A nanobody against a Bacteroidales GDSL-type esterase/lipase

The starting design is a nanobody that sits with all three CDR loops against a GDSL-type esterase/lipase family protein from Bacteroidales. All structures and binding outcomes here are computational estimates, and none has been measured.

Target sequence: MTIRWYDSSELWNSKRYTPDVVCVNLGTNDLSTPNYDIKLFKSHYMAFMKHLRSIYPKAKIVMLTGSMLNGKPLMDQKKVLDEIKTELNDTGFYRFDFTPMNGSLGYGADYHPSMLQARKMADELVPFINRIK

Starting nanobody: QVQLQESGGGLVQAGGSLRLSCAASGSTSRIFSMGWYRQAPGKEREFVATITFFGLTDYADSVKGRFTISRDNAKNTVYLQMNSLKPEDTAVYYCAVSLKFSFSPSGPMDYWGQGTQVTVSS

Computed backbone of the complex, before any changes:
Amino acid sequence: MTIRWYDSSELWNSKRYTPDVVCVNLGTNDLSTPNYDIKLFKSHYMAFMKHLRSIYPKAKIVMLTGSMLNGKPLMDQKKVLDEIKTELNDTGFYRFDFTPMNGSLGYGADYHPSMLQARKMADELVPFINRIK
Amino acid sequence: QVQLQESGGGLVQAGGSLRLSCAASGSTSRIFSMGWYRQAPGKEREFVATITFFGLTDYADSVKGRFTISRDNAKNTVYLQMNSLKPEDTAVYYCAVSLKFSFSPSGPMDYWGQGTQVTVSS
């Protein structure tokens, strides 16, 4: 099983291969900006989903929420991704929500919350990926 | 490391057209989006247009309907077709690229060209 990641923290790479599962973790930076345009975000995200289906006709595509969002931006992201999944009308699209990072797992200055959160994200996501393959 | 080279600027009368080109070299397989920005004397640099590797475009309101951005991925080149030019379009036009996977046109660009002057006479 091969997985392809489209993540806002990763550098883009146009090198081709055919994945079994595509994971999309986008929107954290877009929705962290003051006065973000949720309708524009939806439109652009939808265009990208259609593009991914066109180049990966058989792949399972998982739309992830970002673990770094909370509050209204996270609620807006969840709502929009649910709308996109419905509007695509394609059973190969999936939704998966990470547990939001809200600082409750953080330590003092010597311990980075992102390291704990990265392990938690992997622990949450791997079982889900295994179930949908 | 990406290097950008703009071309196609010049002097044109109002109502005329110009086509700008920007060729990218270096680590071009990592370019997610390419775009154009402009800066008139005494003003801040402003967004003009962007295009993603899959063809999603965005434009500033001031240029919608007059300017068209396009991209040739095989040549790693972005173009800006500028029609119905106005004196207020006079500026240095900068090519820019982002390696970041983001849909926001307001995000910081990672690499910039040296700029090409566009002058629109009345």

Residues are numbered sequentially along each chain, without an antibody numbering scheme. In CDR2, the binder's Phe53, Phe54 and Leu56 cover a helical face of the target that includes His44, Ala47, Phe48 and His51. In CDR3, Phe101 and Phe103 lie against the target's Leu26 and nearby aromatics, while residues 102 to 104 hydrogen-bond to its Asp30. CDR1 meets the target's Trp12 and Ser14. Every replacement is in the binder, and each round is compared with the reference, the best design so far.

1. With I31L/L56R, the binder is predicted to grip the target more loosely than the starting design does. Originally, Ile31 makes a backbone hydrogen bond to the target's Trp12, and Leu56 rests on its His44 and Ala47. The variant has no reliable pose. A charged arginine may suit that patch poorly, but either replacement could be responsible.

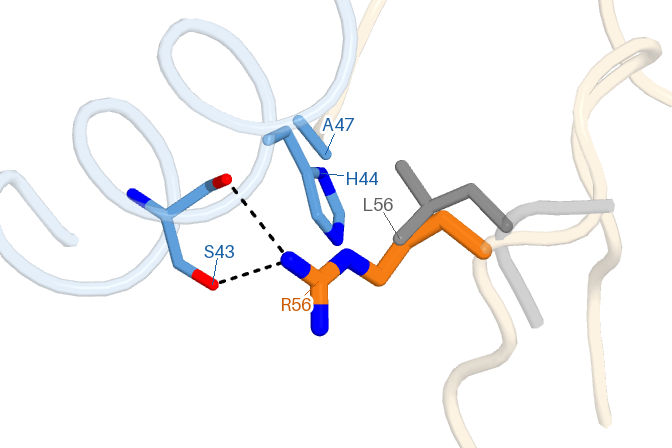
L56R beside the target's Ser43, His44 and Ala47, with the old side chain in gray, the new one in orange and target residues in blue. In every panel, a dashed line is a polar contact in that particular model; a bond that most other predictions lack is treated as absent in the text.

2. Under F54W/F103Y, the predicted interaction is disfavoured. Phe54 lies on the target's Ala47, Phe48 and His51, and Phe103 nestles among its Leu26, Phe41, His44, Tyr45 and Phe48. Both replacements add bulk, so crowding is possible, though no dependable pose emerges to show it.

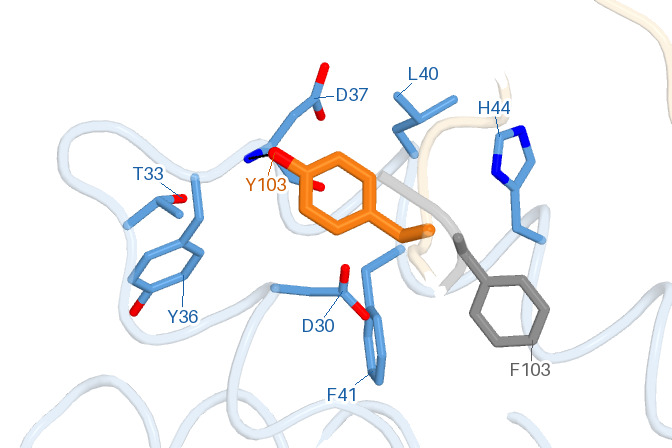
F103Y with the target's Asp30, Leu40, Phe41 and His44 among the residues drawn.

3. In terms of modelled binding, D58K/F103L is a step backward. It reverses the charge of Asp58, which hydrogen-bonds to the target's His44, and removes the ring from the largely aromatic surroundings of position 103. The variant's placement is uncertain, so its contacts cannot separate these effects.

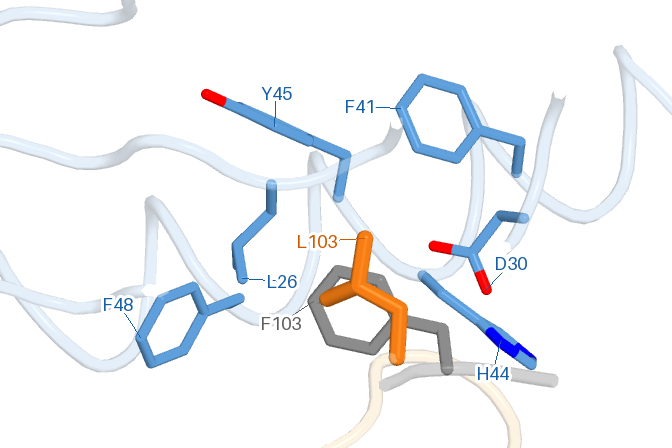
F103L among the target's Leu26, Asp30, Phe41, His44, Tyr45 and Phe48.

4. After D58K alone, the computed interface is plausibly less stable, again without a trustworthy pose. In this background, Asp58's hydrogen bond to the target's His44 may be worth keeping. Since this replacement loses by itself, round 3 says little about Leu103.

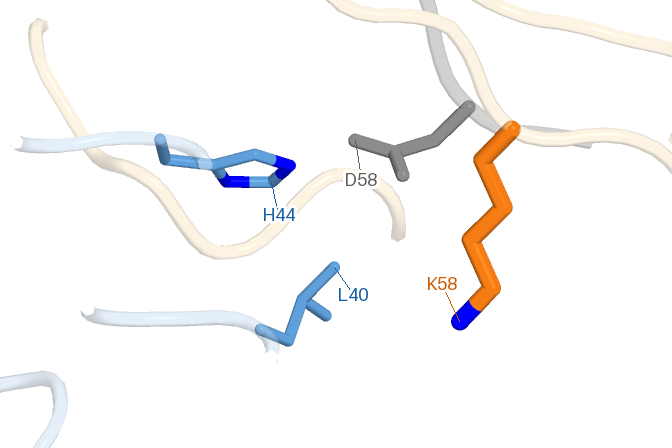
D58K near the target's Leu40 and His44.

5. Edited by T52V/L56F, the binder is expected to bind more strongly. Thr52 has no steady contact, and Val52 only grazes the target's His44. Phe56 keeps leucine's contacts with His44 and Ala47 and extends along the target helix to Leu40 and Ser43. That wider coverage is a likely explanation, though neither replacement is tried alone. The binder's Phe54 also reaches His44, while Asp58 loses its hydrogen bond and Phe101 leaves the target's Tyr6. Both replacements enter the reference.

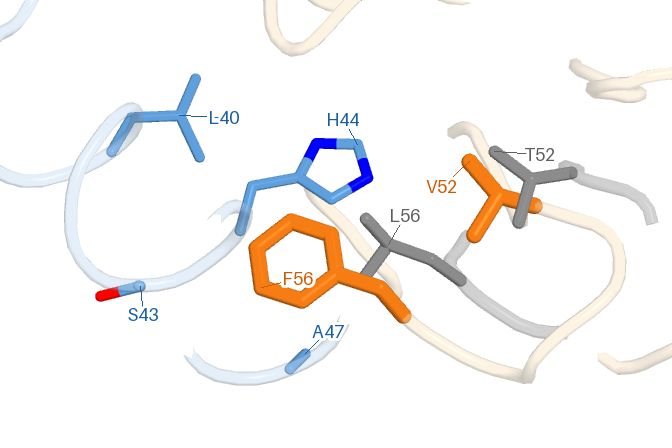
L56F and T52V with the target's Leu40, Ser43, His44 and Ala47.

6. Once F53P/F103L is made, the predicted grip is looser than the reference's. Phe53 touches the target's Trp12 and His51, and Phe103 reaches from its Leu26 and Gly27 across to Phe48. Both rings are lost, and proline may also distort CDR2, but the model cannot place this variant with confidence.

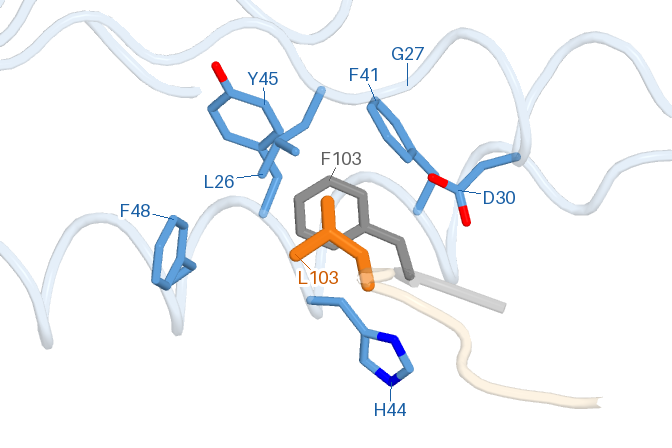
F103L with the target's Leu26, Gly27, Asp30, Phe41, His44, Tyr45 and Phe48.

7. Under R30E/K100Y, the modelled interaction is strongly disfavoured. The binder's Arg30 leans on the target's Leu11, which Lys100 merely brushes, and the variant finds no convincing pose. Losing these positive charges could matter, but such light contacts do not explain so large a drop.

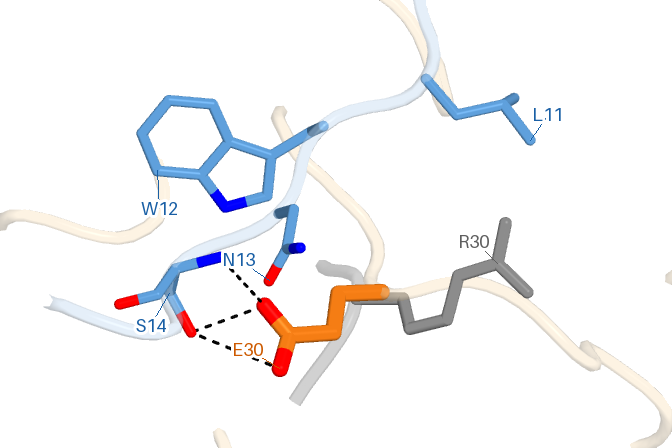
The binder's R30E beside the target's Leu11, Trp12, Asn13 and Ser14.

8. For predicted binding, D58E/F101L is a large step backward. Asp58 now rests against the target's Leu40, while Phe101 bridges its Trp12, Leu26 and Phe48. A smaller leucine might fail to span that hydrophobic group, although the pose is unresolved and the longer Glu58 may contribute.

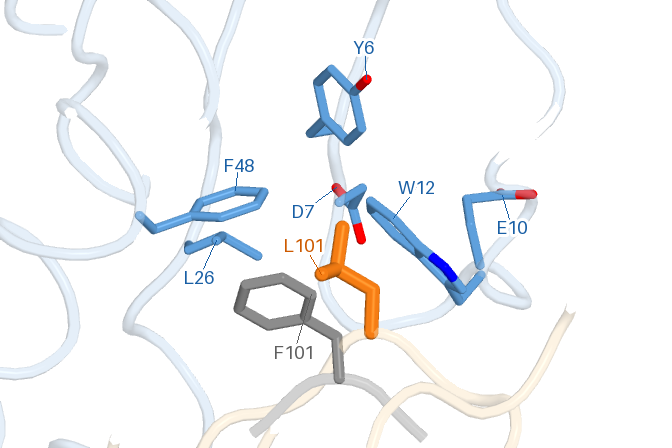
F101L with target residues including Tyr6, Trp12, Leu26 and Phe48.

9. The modelled interface after F54Y is plausibly much more stable. Tyr54 retains phenylalanine's packing on the target's His44, Ala47, Phe48 and His51 and adds a hydrogen bond to His44. This replacement earns the credit alone, probably because its hydroxyl finds a polar partner while the ring keeps its contacts. Elsewhere, the binder's Phe53 gains the target's Phe48, and Pro105 gains His44. The improvement comes despite Ser29 losing its backbone bond to the target's Ser14, and Phe32 and Leu99 letting go of Trp12. Tyr54 joins the reference.

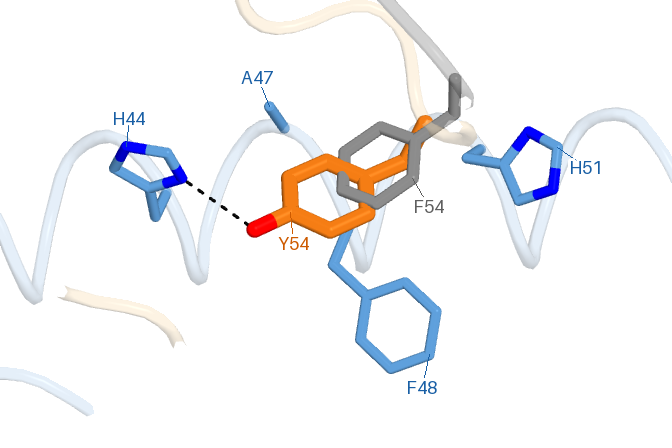
F54Y against the target's His44, Ala47, Phe48 and His51.

10. With D58K/S104D, the binder is predicted to bind more strongly. Asp58 has no steady contact by now, whereas Lys58 lies against the target's Leu40. Asp104 keeps serine's backbone bond to the target's Asp30 and also touches Leu40. The binder's Phe32 regains Trp12, and Phe103 gains Gly27 and a backbone bond to His44, although Phe53 and Phe103 leave Phe48 and Pro105 leaves His44.

Why does D58K fare differently than in round 4? Perhaps it is affordable once Asp58 has no hydrogen bond to lose, or perhaps Asp104 supplies the gain. Both are carried forward.

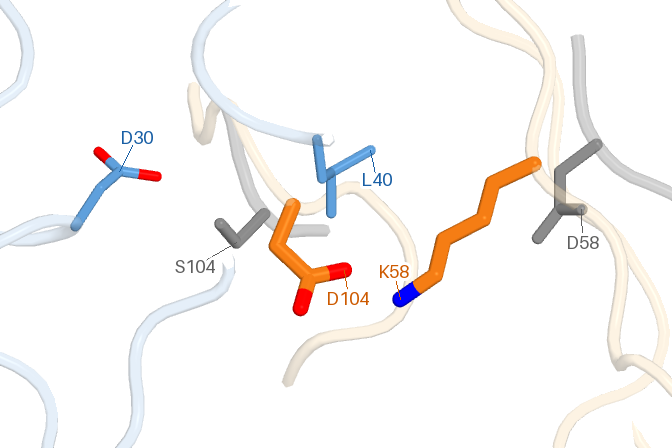
S104D and D58K with the target's Asp30 and Leu40.

11. Once F101Y/D104H is made, the binder is expected to hold the target far more loosely. Tyr101 keeps the target's Leu26 and Phe48 but loses Trp12, and His104 keeps the backbone bond to Asp30 but loses Leu40. The binder's Phe103 slips off Gly27, and restored backbone bonds from Ser29 and Leu99 do not compensate. A hydroxyl may be unwelcome in the hydrophobic setting of position 101, though His104 could equally be the cause.

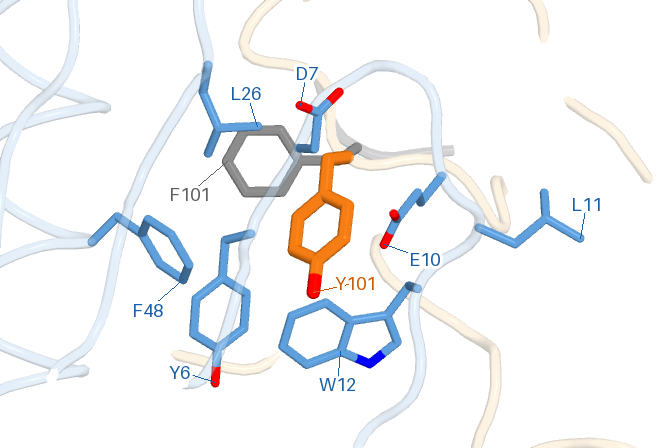
F101Y with target residues including Leu11, Trp12, Leu26 and Phe48.

12. Under F56L/F103D, the computed interaction is heavily disfavoured, and no clear pose survives. Leucine shrinks the side chain spanning the target's Leu40 to Ala47. Aspartate replaces Phe103's ring with a negative charge near the target's Leu26, Phe41 and acidic Asp30, which is probably costly, though the two effects are not separated.

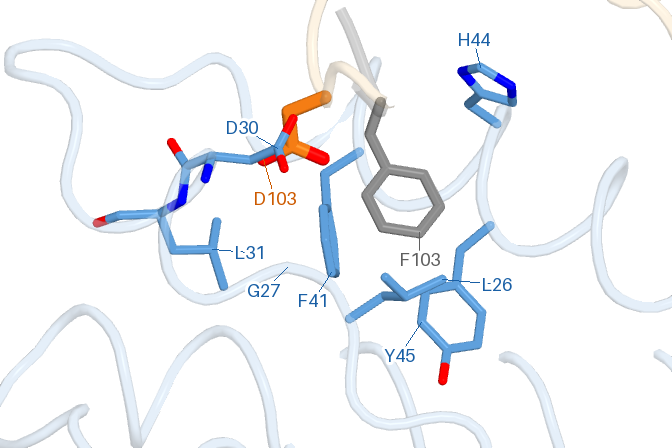
F103D laid onto the earlier design's pose, with the target's Leu26, Asp30, Phe41, His44 and Tyr45 among the residues drawn.

13. In predicted binding, F56V/S102Q is a major setback. Val56 keeps only His44 from the target helix that Phe56 covers. Gln102 just skims the target's Asn29 and Asp30, giving up serine's hydrogen bond to Asp30. The binder's Tyr54 also loses its bond and packing with His44, and Lys58 leaves Leu40, suggesting that Phe56 may help seat its neighbours.

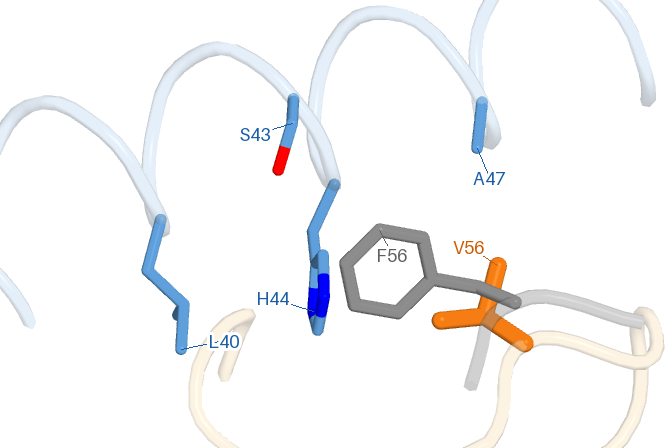
F56V beside the target's Leu40, Ser43, His44 and Ala47.

14. After K58F, the predicted interface is plausibly far less stable. Both lysine and phenylalanine touch the target's Leu40, and no other contact changes, so the contacts leave this result unexplained. Lysine's charge or flexibility may matter in this background.

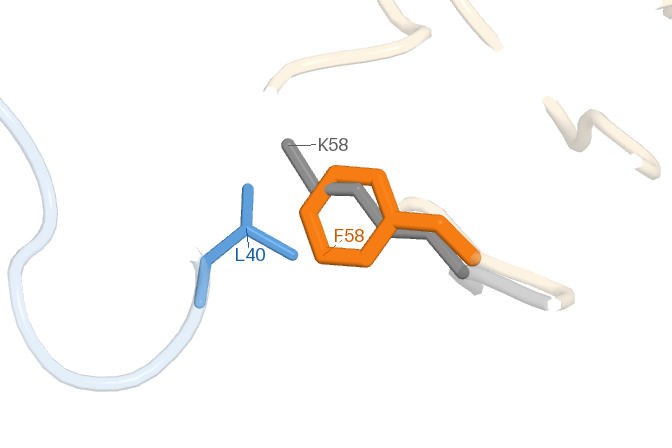
K58F next to the target's Leu40.

15. Edited by V52I/F53W, the binder is predicted to bind much less strongly. Ile52 presses more fully on the target's His44 than valine does, but Trp53 keeps only His51 and loses Trp12. The binder's Tyr54 leaves Ala47, and Phe101 trades Phe48 for Leu11. The added bulk from either replacement may push neighbouring rings out of position.

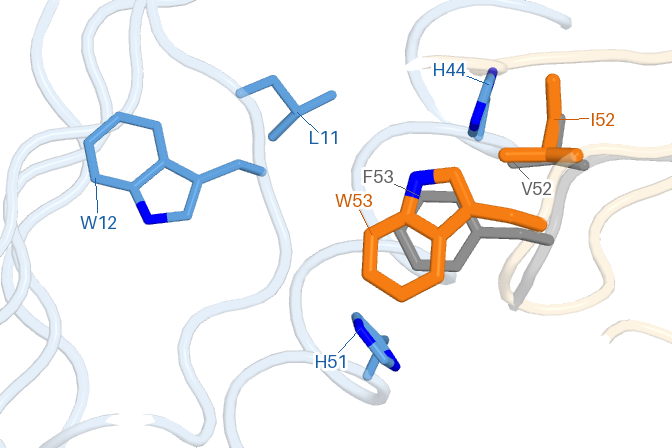
F53W and V52I with the target's Leu11, Trp12, His44 and His51.

The best design overall comes from round 10 and carries T52V/F54Y/L56F/D58K/S104D. It is predicted to bind far better than the start, with a confidently modelled interface.

Final nanobody: QVQLQESGGGLVQAGGSLRLSCAASGSTSRIFSMGWYRQAPGKEREFVATIVFYGFTKYADSVKGRFTISRDNAKNTVYLQMNSLKPEDTAVYYCAVSLKFSFDPSGPMDYWGQGTQVTVSS

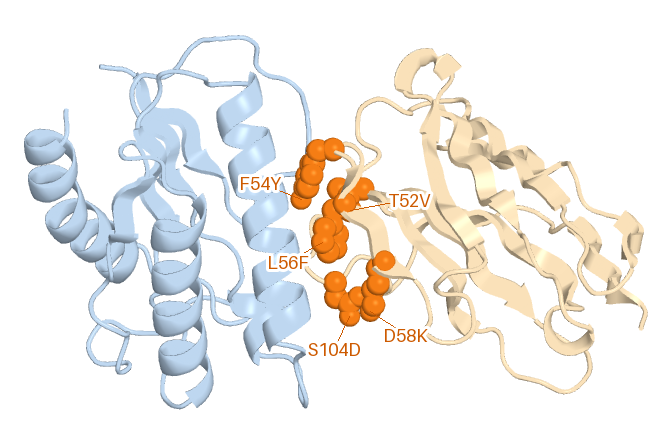
The whole final complex, with the target in pale blue, the binder in pale orange and side chains that differ from the start as orange spheres.

For this target, the predictions favor aromatic coverage of the His44 helix, supported by well-placed hydrogen bonds. The clearest evidence is for tyrosine at binder position 54, which packs along the helix and bonds to His44. Phenylalanine at 56 extends that coverage to the target's Leu40, with valine accompanying it at 52. The binder's Phe53 and Phe101 link the helix to the target's Trp12, which Phe32 also touches, and Phe103 fills the space beside the target's Leu26, Phe41 and Tyr45. A small serine at 102 and the backbone of 103 and 104 engage the target's Asp30. Lys58 and Asp104 are favored as a pair beside the target's Leu40, but lysine's value depends on the background.

The predictions argue against phenylalanine at 58. More tentatively, because these replacements come in pairs, they discourage smaller or charged side chains at 56, losing the binder's Arg30 and Lys100 together, lengthening Ser102, and swapping out the phenylalanines at 53, 101 or 103, even for other aromatics.